Researcher: The target is the bacterial NGG1p interacting factor NIF3: MYKIYFFVPETHVENVKNAMFANGAGQIGNYSCCAWQTIGEGQFMPLKSSNPFIGEQNKLEKVPEYKVEMLCSEQNIHEVIKALKTSHPYEEPAFEVVRLENF

The starting nanobody, numbered sequentially along its chain, is: EVQLQESGGGLVQAGGSLRLSCAASGRTGGLTLSGWFRQAPGKEREFVAEIRLSSGNTYYADSVKGRFTISRDNAKNTVYLQMNSLKPEDTAVYYCAALRGKYIGRWYWGQGTQVTVSS

Modeller: All structures and binding effects here are computed predictions, not laboratory measurements.

Researcher: The first candidate is Leu99Tyr, in the binder's CDR3, where leucine packs against target Pro89 and Tyr90. Verdict?

Modeller: Strongly detrimental in the prediction. No reliable pose emerges, perhaps because tyrosine is too bulky for the space leucine fills.

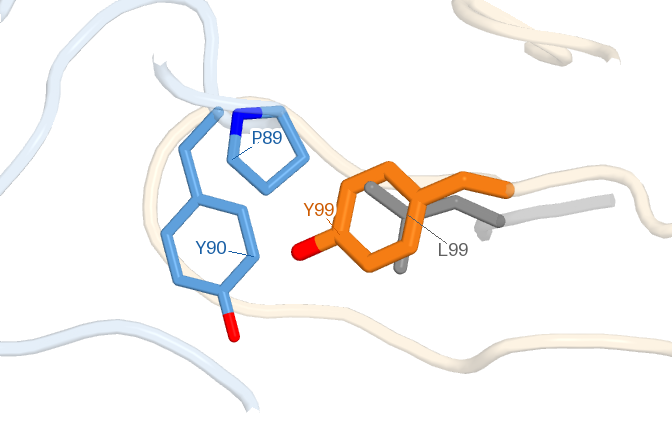
Leu99Tyr beside target Pro89 and Tyr90, with the old side chain gray, the new one orange and target residues blue. Here and below, any dashes link polar atoms that lie close in one sampled model; some don't hold up in repeat predictions, and the text doesn't count them.

Researcher: CDR3's Ile104 rests on target Gly42, Phe44, Val63 and Tyr90. Does Ile104Gly loosen the hold?

Modeller: No, the predicted hold is about the same, and the starting design remains the incumbent. Glycine only grazes Phe44 and Tyr90, so this hydrophobic packing seems dispensable.

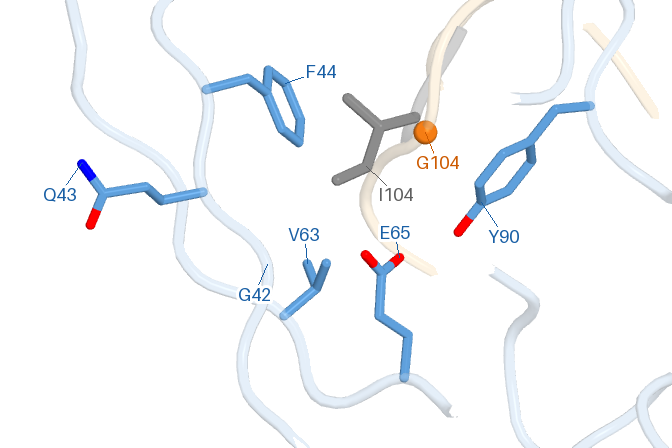
Ile104Gly with target Gly42, Phe44, Val63 and Tyr90.

Researcher: Leu99Pro+Gly101Asn+Ile104Gln changes both those positions and a glycine that brushes target Ile54. Does it retain less affinity than the incumbent?

Modeller: Yes, far less is predicted, with no dependable pose. Proline could distort CDR3, but the three effects cannot be separated.

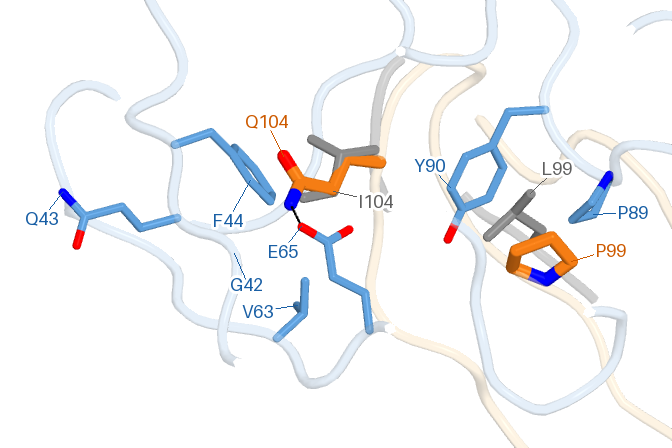
Leu99Pro and Ile104Gln with target Phe44, Val63, Pro89 and Tyr90.

Researcher: Leu33, in CDR1, packs against target Pro89. Verdict on Leu33Val?

Modeller: Predicted to be detrimental. The pose becomes uncertain, and the shorter valine may struggle to reach the proline ring.

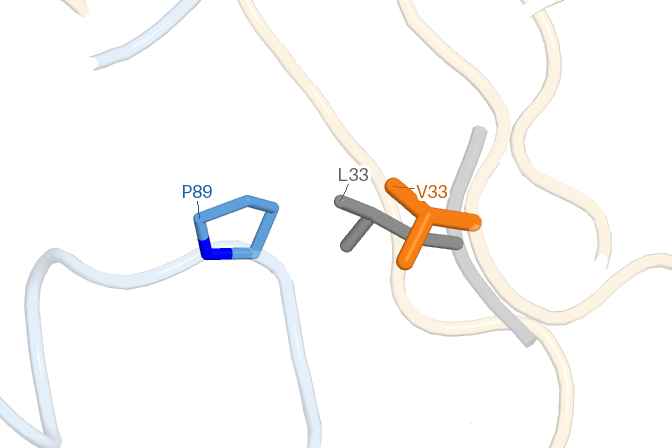
Leu33Val beside target Pro89.

Researcher: CDR2's Ser54 hardly reaches target Glu91. Does Ser54Arg weaken the grip?

Modeller: No, the modelled grip is firmer, making this the incumbent. Arginine lies against Glu91 and forms a salt bridge, so length and positive charge probably help. Binder Gly101 also gains a backbone hydrogen bond to Glu91.

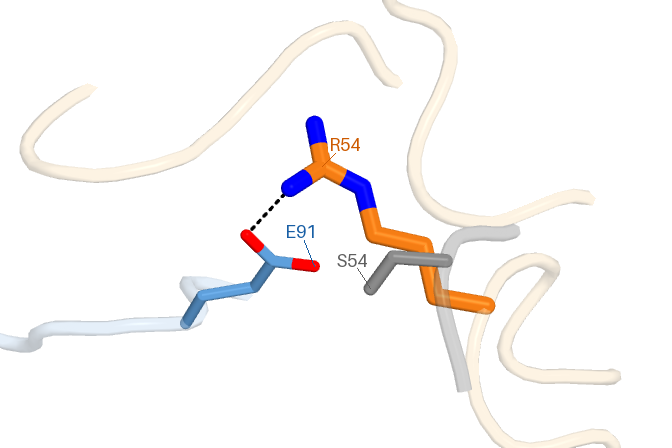
Ser54Arg beside target Glu91.

Researcher: CDR3's Arg100 now lies against target Pro52 and Ile54. Does Arg100Thr leave less affinity?

Modeller: No, about the same is expected, and arginine stays. Threonine still packs on Ile54, suggesting that this contact needs no charge.

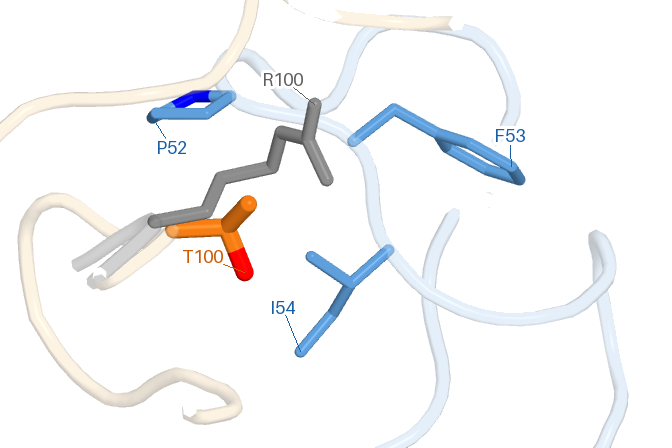
Arg100Thr with target Pro52, Phe53 and Ile54.

Researcher: CDR2's Tyr59 hydrogen-bonds to the backbone of target Thr86. Verdict on Tyr59Ser?

Modeller: Beneficial in the prediction, and it becomes the incumbent. Serine makes no lasting contact, so the contacts don't explain the gain.

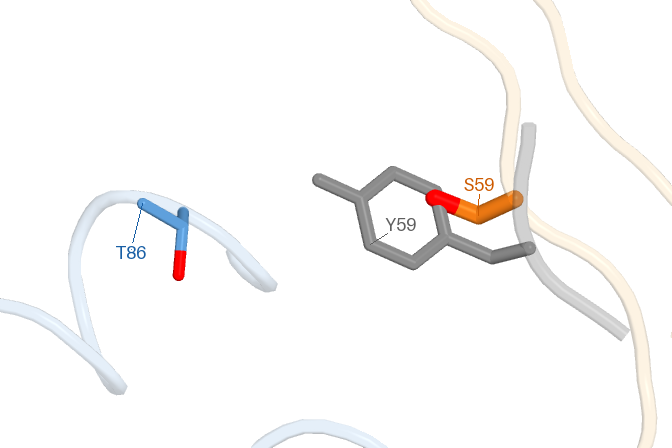
Tyr59Ser beside target Thr86.

Researcher: Binder Arg54 has its salt bridge to target Glu91. Does Arg54Tyr reduce the hold?

Modeller: Yes, the computed hold drops sharply, and no credible pose remains. Tyrosine cannot form that bridge, but neither could the original serine, so the rigid ring may also fit badly.

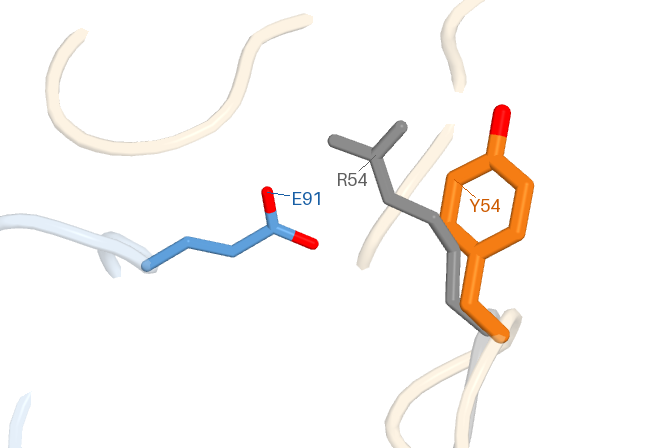
Arg54Tyr, laid onto the earlier design's pose, beside target Glu91.

Researcher: CDR3's Trp107 packs against target Thr11 and His12. Does Trp107Phe retain less affinity?

Modeller: No, predicted affinity is similar, and the incumbent stands. Phenylalanine keeps both contacts and adds Pro9, so a smaller aromatic ring appears sufficient.

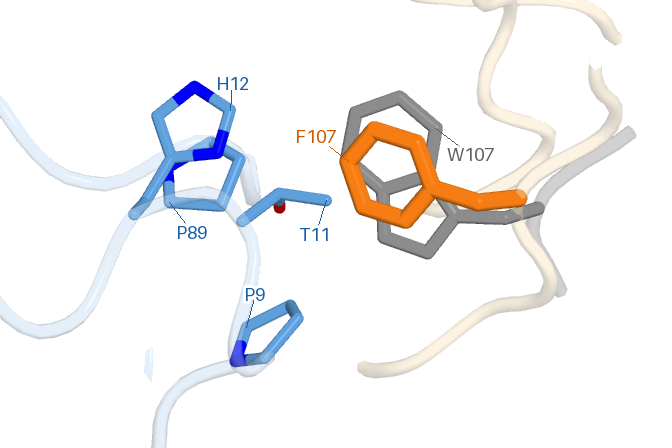
Trp107Phe with target Pro9, Thr11, His12 and Pro89.

Researcher: That mutation returns in Gly29Ser+Glu50Gln+Trp107Phe. CDR1's Gly29 skims target Pro52, and CDR2's Glu50 hydrogen-bonds to target His12. Verdict?

Modeller: Predicted to be beneficial, so all three enter the incumbent. The pose shifts. Gln50 keeps the His12 bond and adds one to the target's Ser87 backbone, while Phe107 also reaches Pro89 and Ser29 has no stable contact. The binder's framework residues Phe37 and Phe47 settle against His12, and Arg54 loses its salt bridge. Glutamine can donate hydrogen bonds where charged glutamate cannot, which may help, though its effect is not isolated.

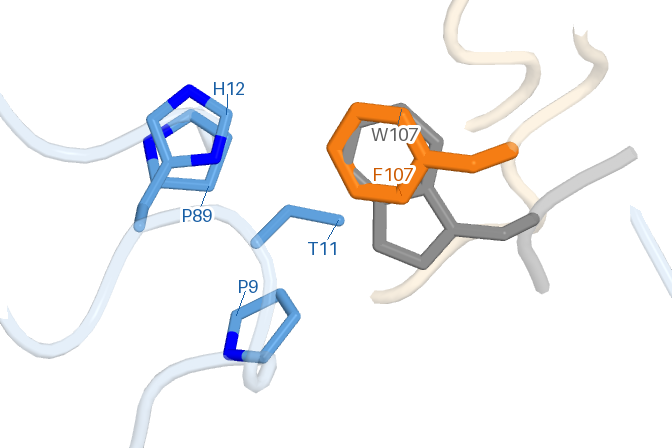
Trp107Phe in the combined candidate, with target Pro9, Thr11, His12 and Pro89.

Researcher: In Leu33Ile+Gln50Glu+Ser59Tyr, the outgoing leucine contacts target Pro89, glutamine bonds to His12 and Ser87, and serine grazes Asn15, Thr86 and Ser87. Does the hold weaken?

Modeller: Yes, greatly, according to the prediction. Ile33 still meets Pro89 and Glu50 still bonds to His12, but the Ser87 bond from position 50 disappears, as does the framework packing on His12. Tyr59 finds no steady partner. Undoing mutations from two earlier gains plausibly hurts, though isoleucine may contribute.

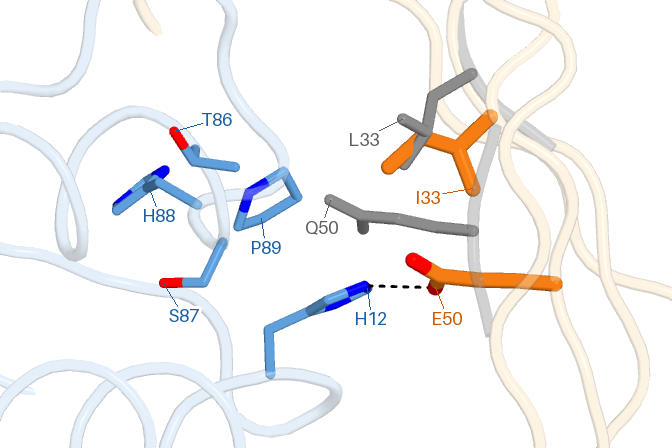
Gln50Glu and Leu33Ile with target His12, Ser87 and Pro89.

Researcher: CDR1's Gly30 brushes target Phe53, and CDR3's Arg106 packs against target Ile54. Does Gly30Pro+Arg106Ile retain less affinity?

Modeller: Yes, less is predicted. Neither new residue keeps a steady contact, and binder Phe107 leaves target Thr11. Either a stiffer CDR1 or the loss of arginine's reach could be responsible.

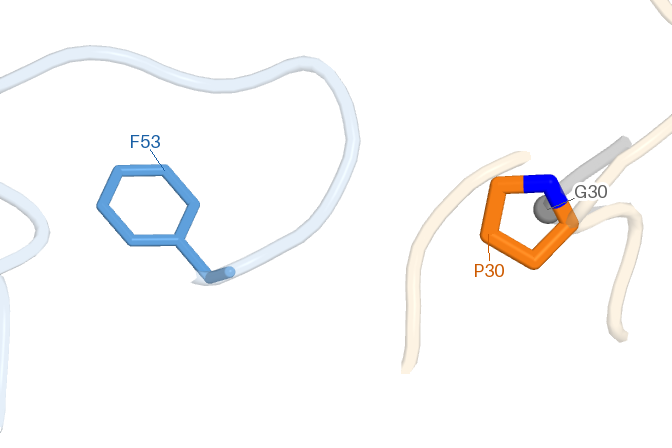
Gly30Pro beside target Phe53.

Researcher: Binder Arg100 currently rests on target Phe53. Verdict on Arg100Asn?

Modeller: Neutral in the prediction, so arginine remains. Asparagine also packs on Phe53, again suggesting a tolerant position.

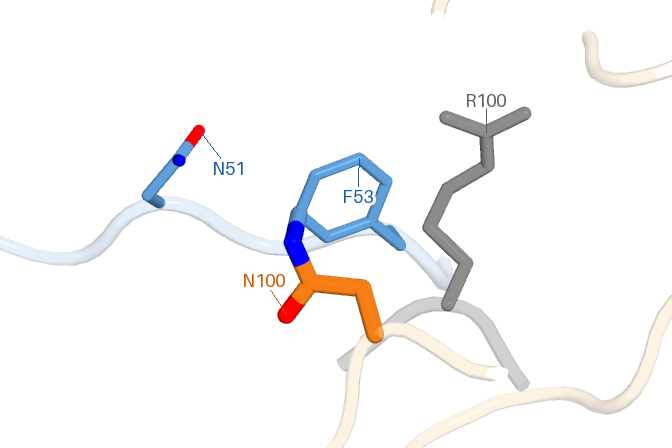
Arg100Asn with target Asn51 and Phe53.

Researcher: Consider Arg52Lys+Arg100Ile+Gly105Asp. CDR2's Arg52 bonds to the target backbone at Lys85, His88 and Pro89 and packs against Glu91. Arg100 meets Phe53, and CDR3's Gly105 bonds through its backbone to Tyr90. Is the grip reduced?

Modeller: Yes, the modelled grip is weaker. Lys52 bonds to the backbone at Lys85, His88 and Tyr90 but loses the Pro89 bond and Glu91 packing. Ile100 packs on Ile54, and Asp105 loses the Tyr90 bond. The changes at 52 and 105 are plausible causes, but neither is tested alone.

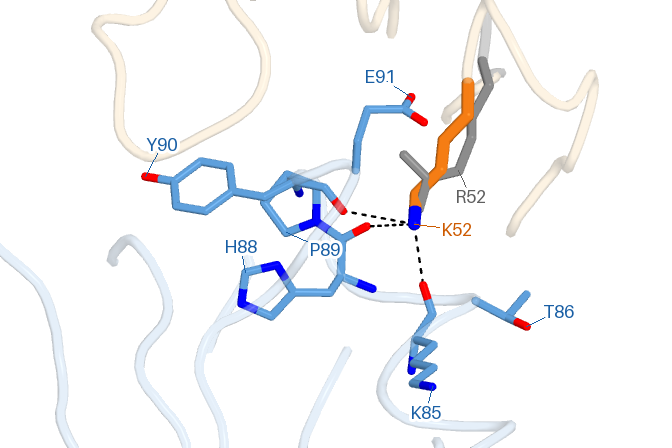
Arg52Lys with target Lys85, His88, Pro89, Tyr90 and Glu91.

Researcher: Binder Ser59 lightly touches target Asn15, Thr86 and Ser87, while CDR3's Tyr103 packs against target Glu92. Does Ser59Asn+Tyr103Ala retain less affinity?

Modeller: No, more is predicted, and this becomes the incumbent. Asn59 hydrogen-bonds to Asn15 and packs on Ser87. Ala103 makes little contact, but neighbouring Lys102 gains a backbone bond to Glu92. Asparagine's longer polar reach may help, as may removing the ring, so the credit stays with the pair.

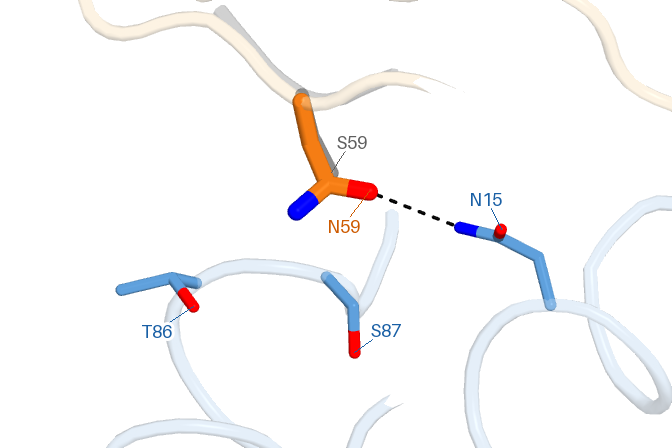
Ser59Asn with target Asn15, Thr86 and Ser87.

Researcher: Binder Phe107 now sits against target Pro9, His12 and Pro89. Verdict on Phe107His?

Modeller: Predicted to be detrimental. Histidine keeps only Pro9, and binder Gly105 loses its bond to Tyr90. This proline-lined patch seems to prefer a larger, less polar ring, as in phenylalanine or tryptophan.

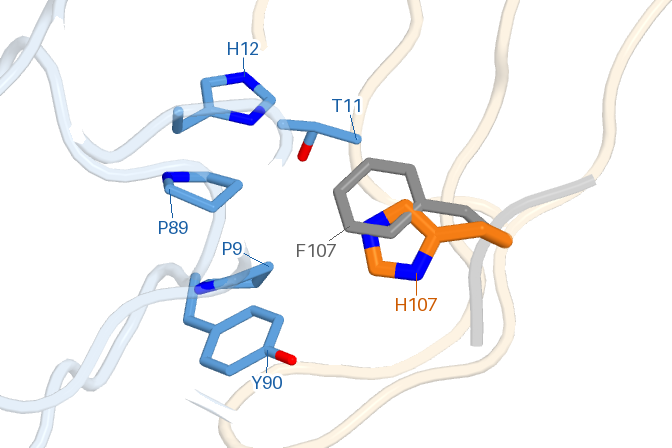
Phe107His with target Pro9, His12, Pro89 and Tyr90.

Researcher: Binder Arg52 still bonds to the target backbone at Lys85, His88 and Pro89. Does Arg52Thr loosen the hold?

Modeller: Yes, the predicted loss is large, with no trustworthy pose. Threonine probably lacks the reach and the multiple hydrogen-bond donors needed to span those backbone carbonyls.

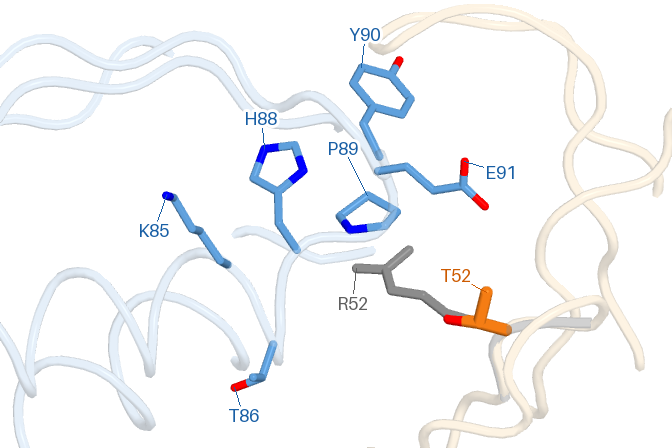
Arg52Thr, laid onto the earlier design's pose, with target Lys85, His88 and Pro89.

Researcher: Binder Leu33 still packs against target Pro89. Does Leu33Ala leave less affinity?

Modeller: Yes, less is expected. Alanine scarcely reaches Pro89, and binder Gln50 and Arg52 lose their bonds to the Ser87 and Pro89 backbones, respectively. Together with the valine result, this suggests that leucine's length supports the surrounding contacts.

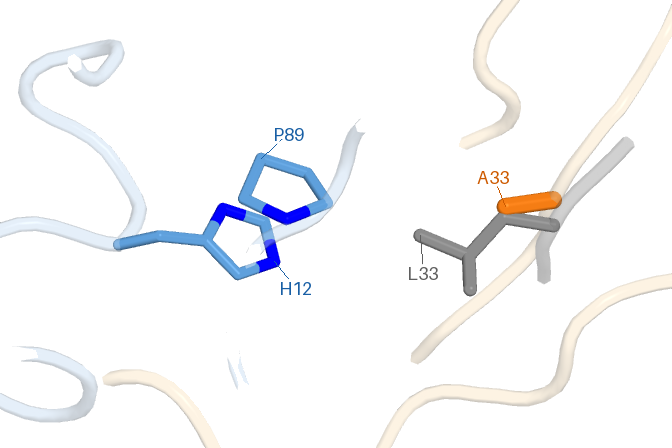
Leu33Ala with target His12 and Pro89.

Researcher: Which design is best overall?

Modeller: The incumbent carrying Gly29Ser+Glu50Gln+Ser54Arg+Tyr59Asn+Tyr103Ala+Trp107Phe. It is predicted to bind far better than the start, with a confidently modelled interface.

Its sequence is: EVQLQESGGGLVQAGGSLRLSCAASGRTSGLTLSGWFRQAPGKEREFVAQIRLRSGNTNYADSVKGRFTISRDNAKNTVYLQMNSLKPEDTAVYYCAALRGKAIGRFYWGQGTQVTVSS

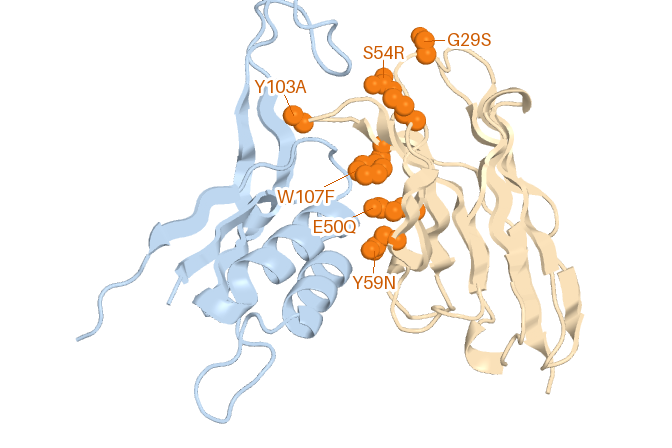
The final complex, with the target pale blue, the binder pale orange and side chains that differ from the start as orange spheres.

Researcher: What does this target want from a binder?

Modeller: The predictions favor a close fit around the target's Lys85 to Glu92 stretch and its His12 region. Binder Leu33 and Leu99 provide aliphatic packing on Pro89, and Phe107 lays a hydrophobic ring across Pro9, His12 and Pro89. Framework Phe37, Phe47 and Trp109 cover Thr11, His12 and Asn15.

The favored polar contacts rely heavily on the target's backbone, which binder Arg52, Gln50 and Lys102 all engage, while Asn59 bonds to Asn15 and Gly105 to Tyr90. Support for Gln50 and Asn59 comes only from combined mutations. Arginine is preferred at 54, although its salt bridge does not survive into the final pose.

Binder positions 100 and 104 look tolerant. The predictions argue against shortening Leu33 or Arg52, placing tyrosine at 54, 59 or 99, and putting histidine at 107.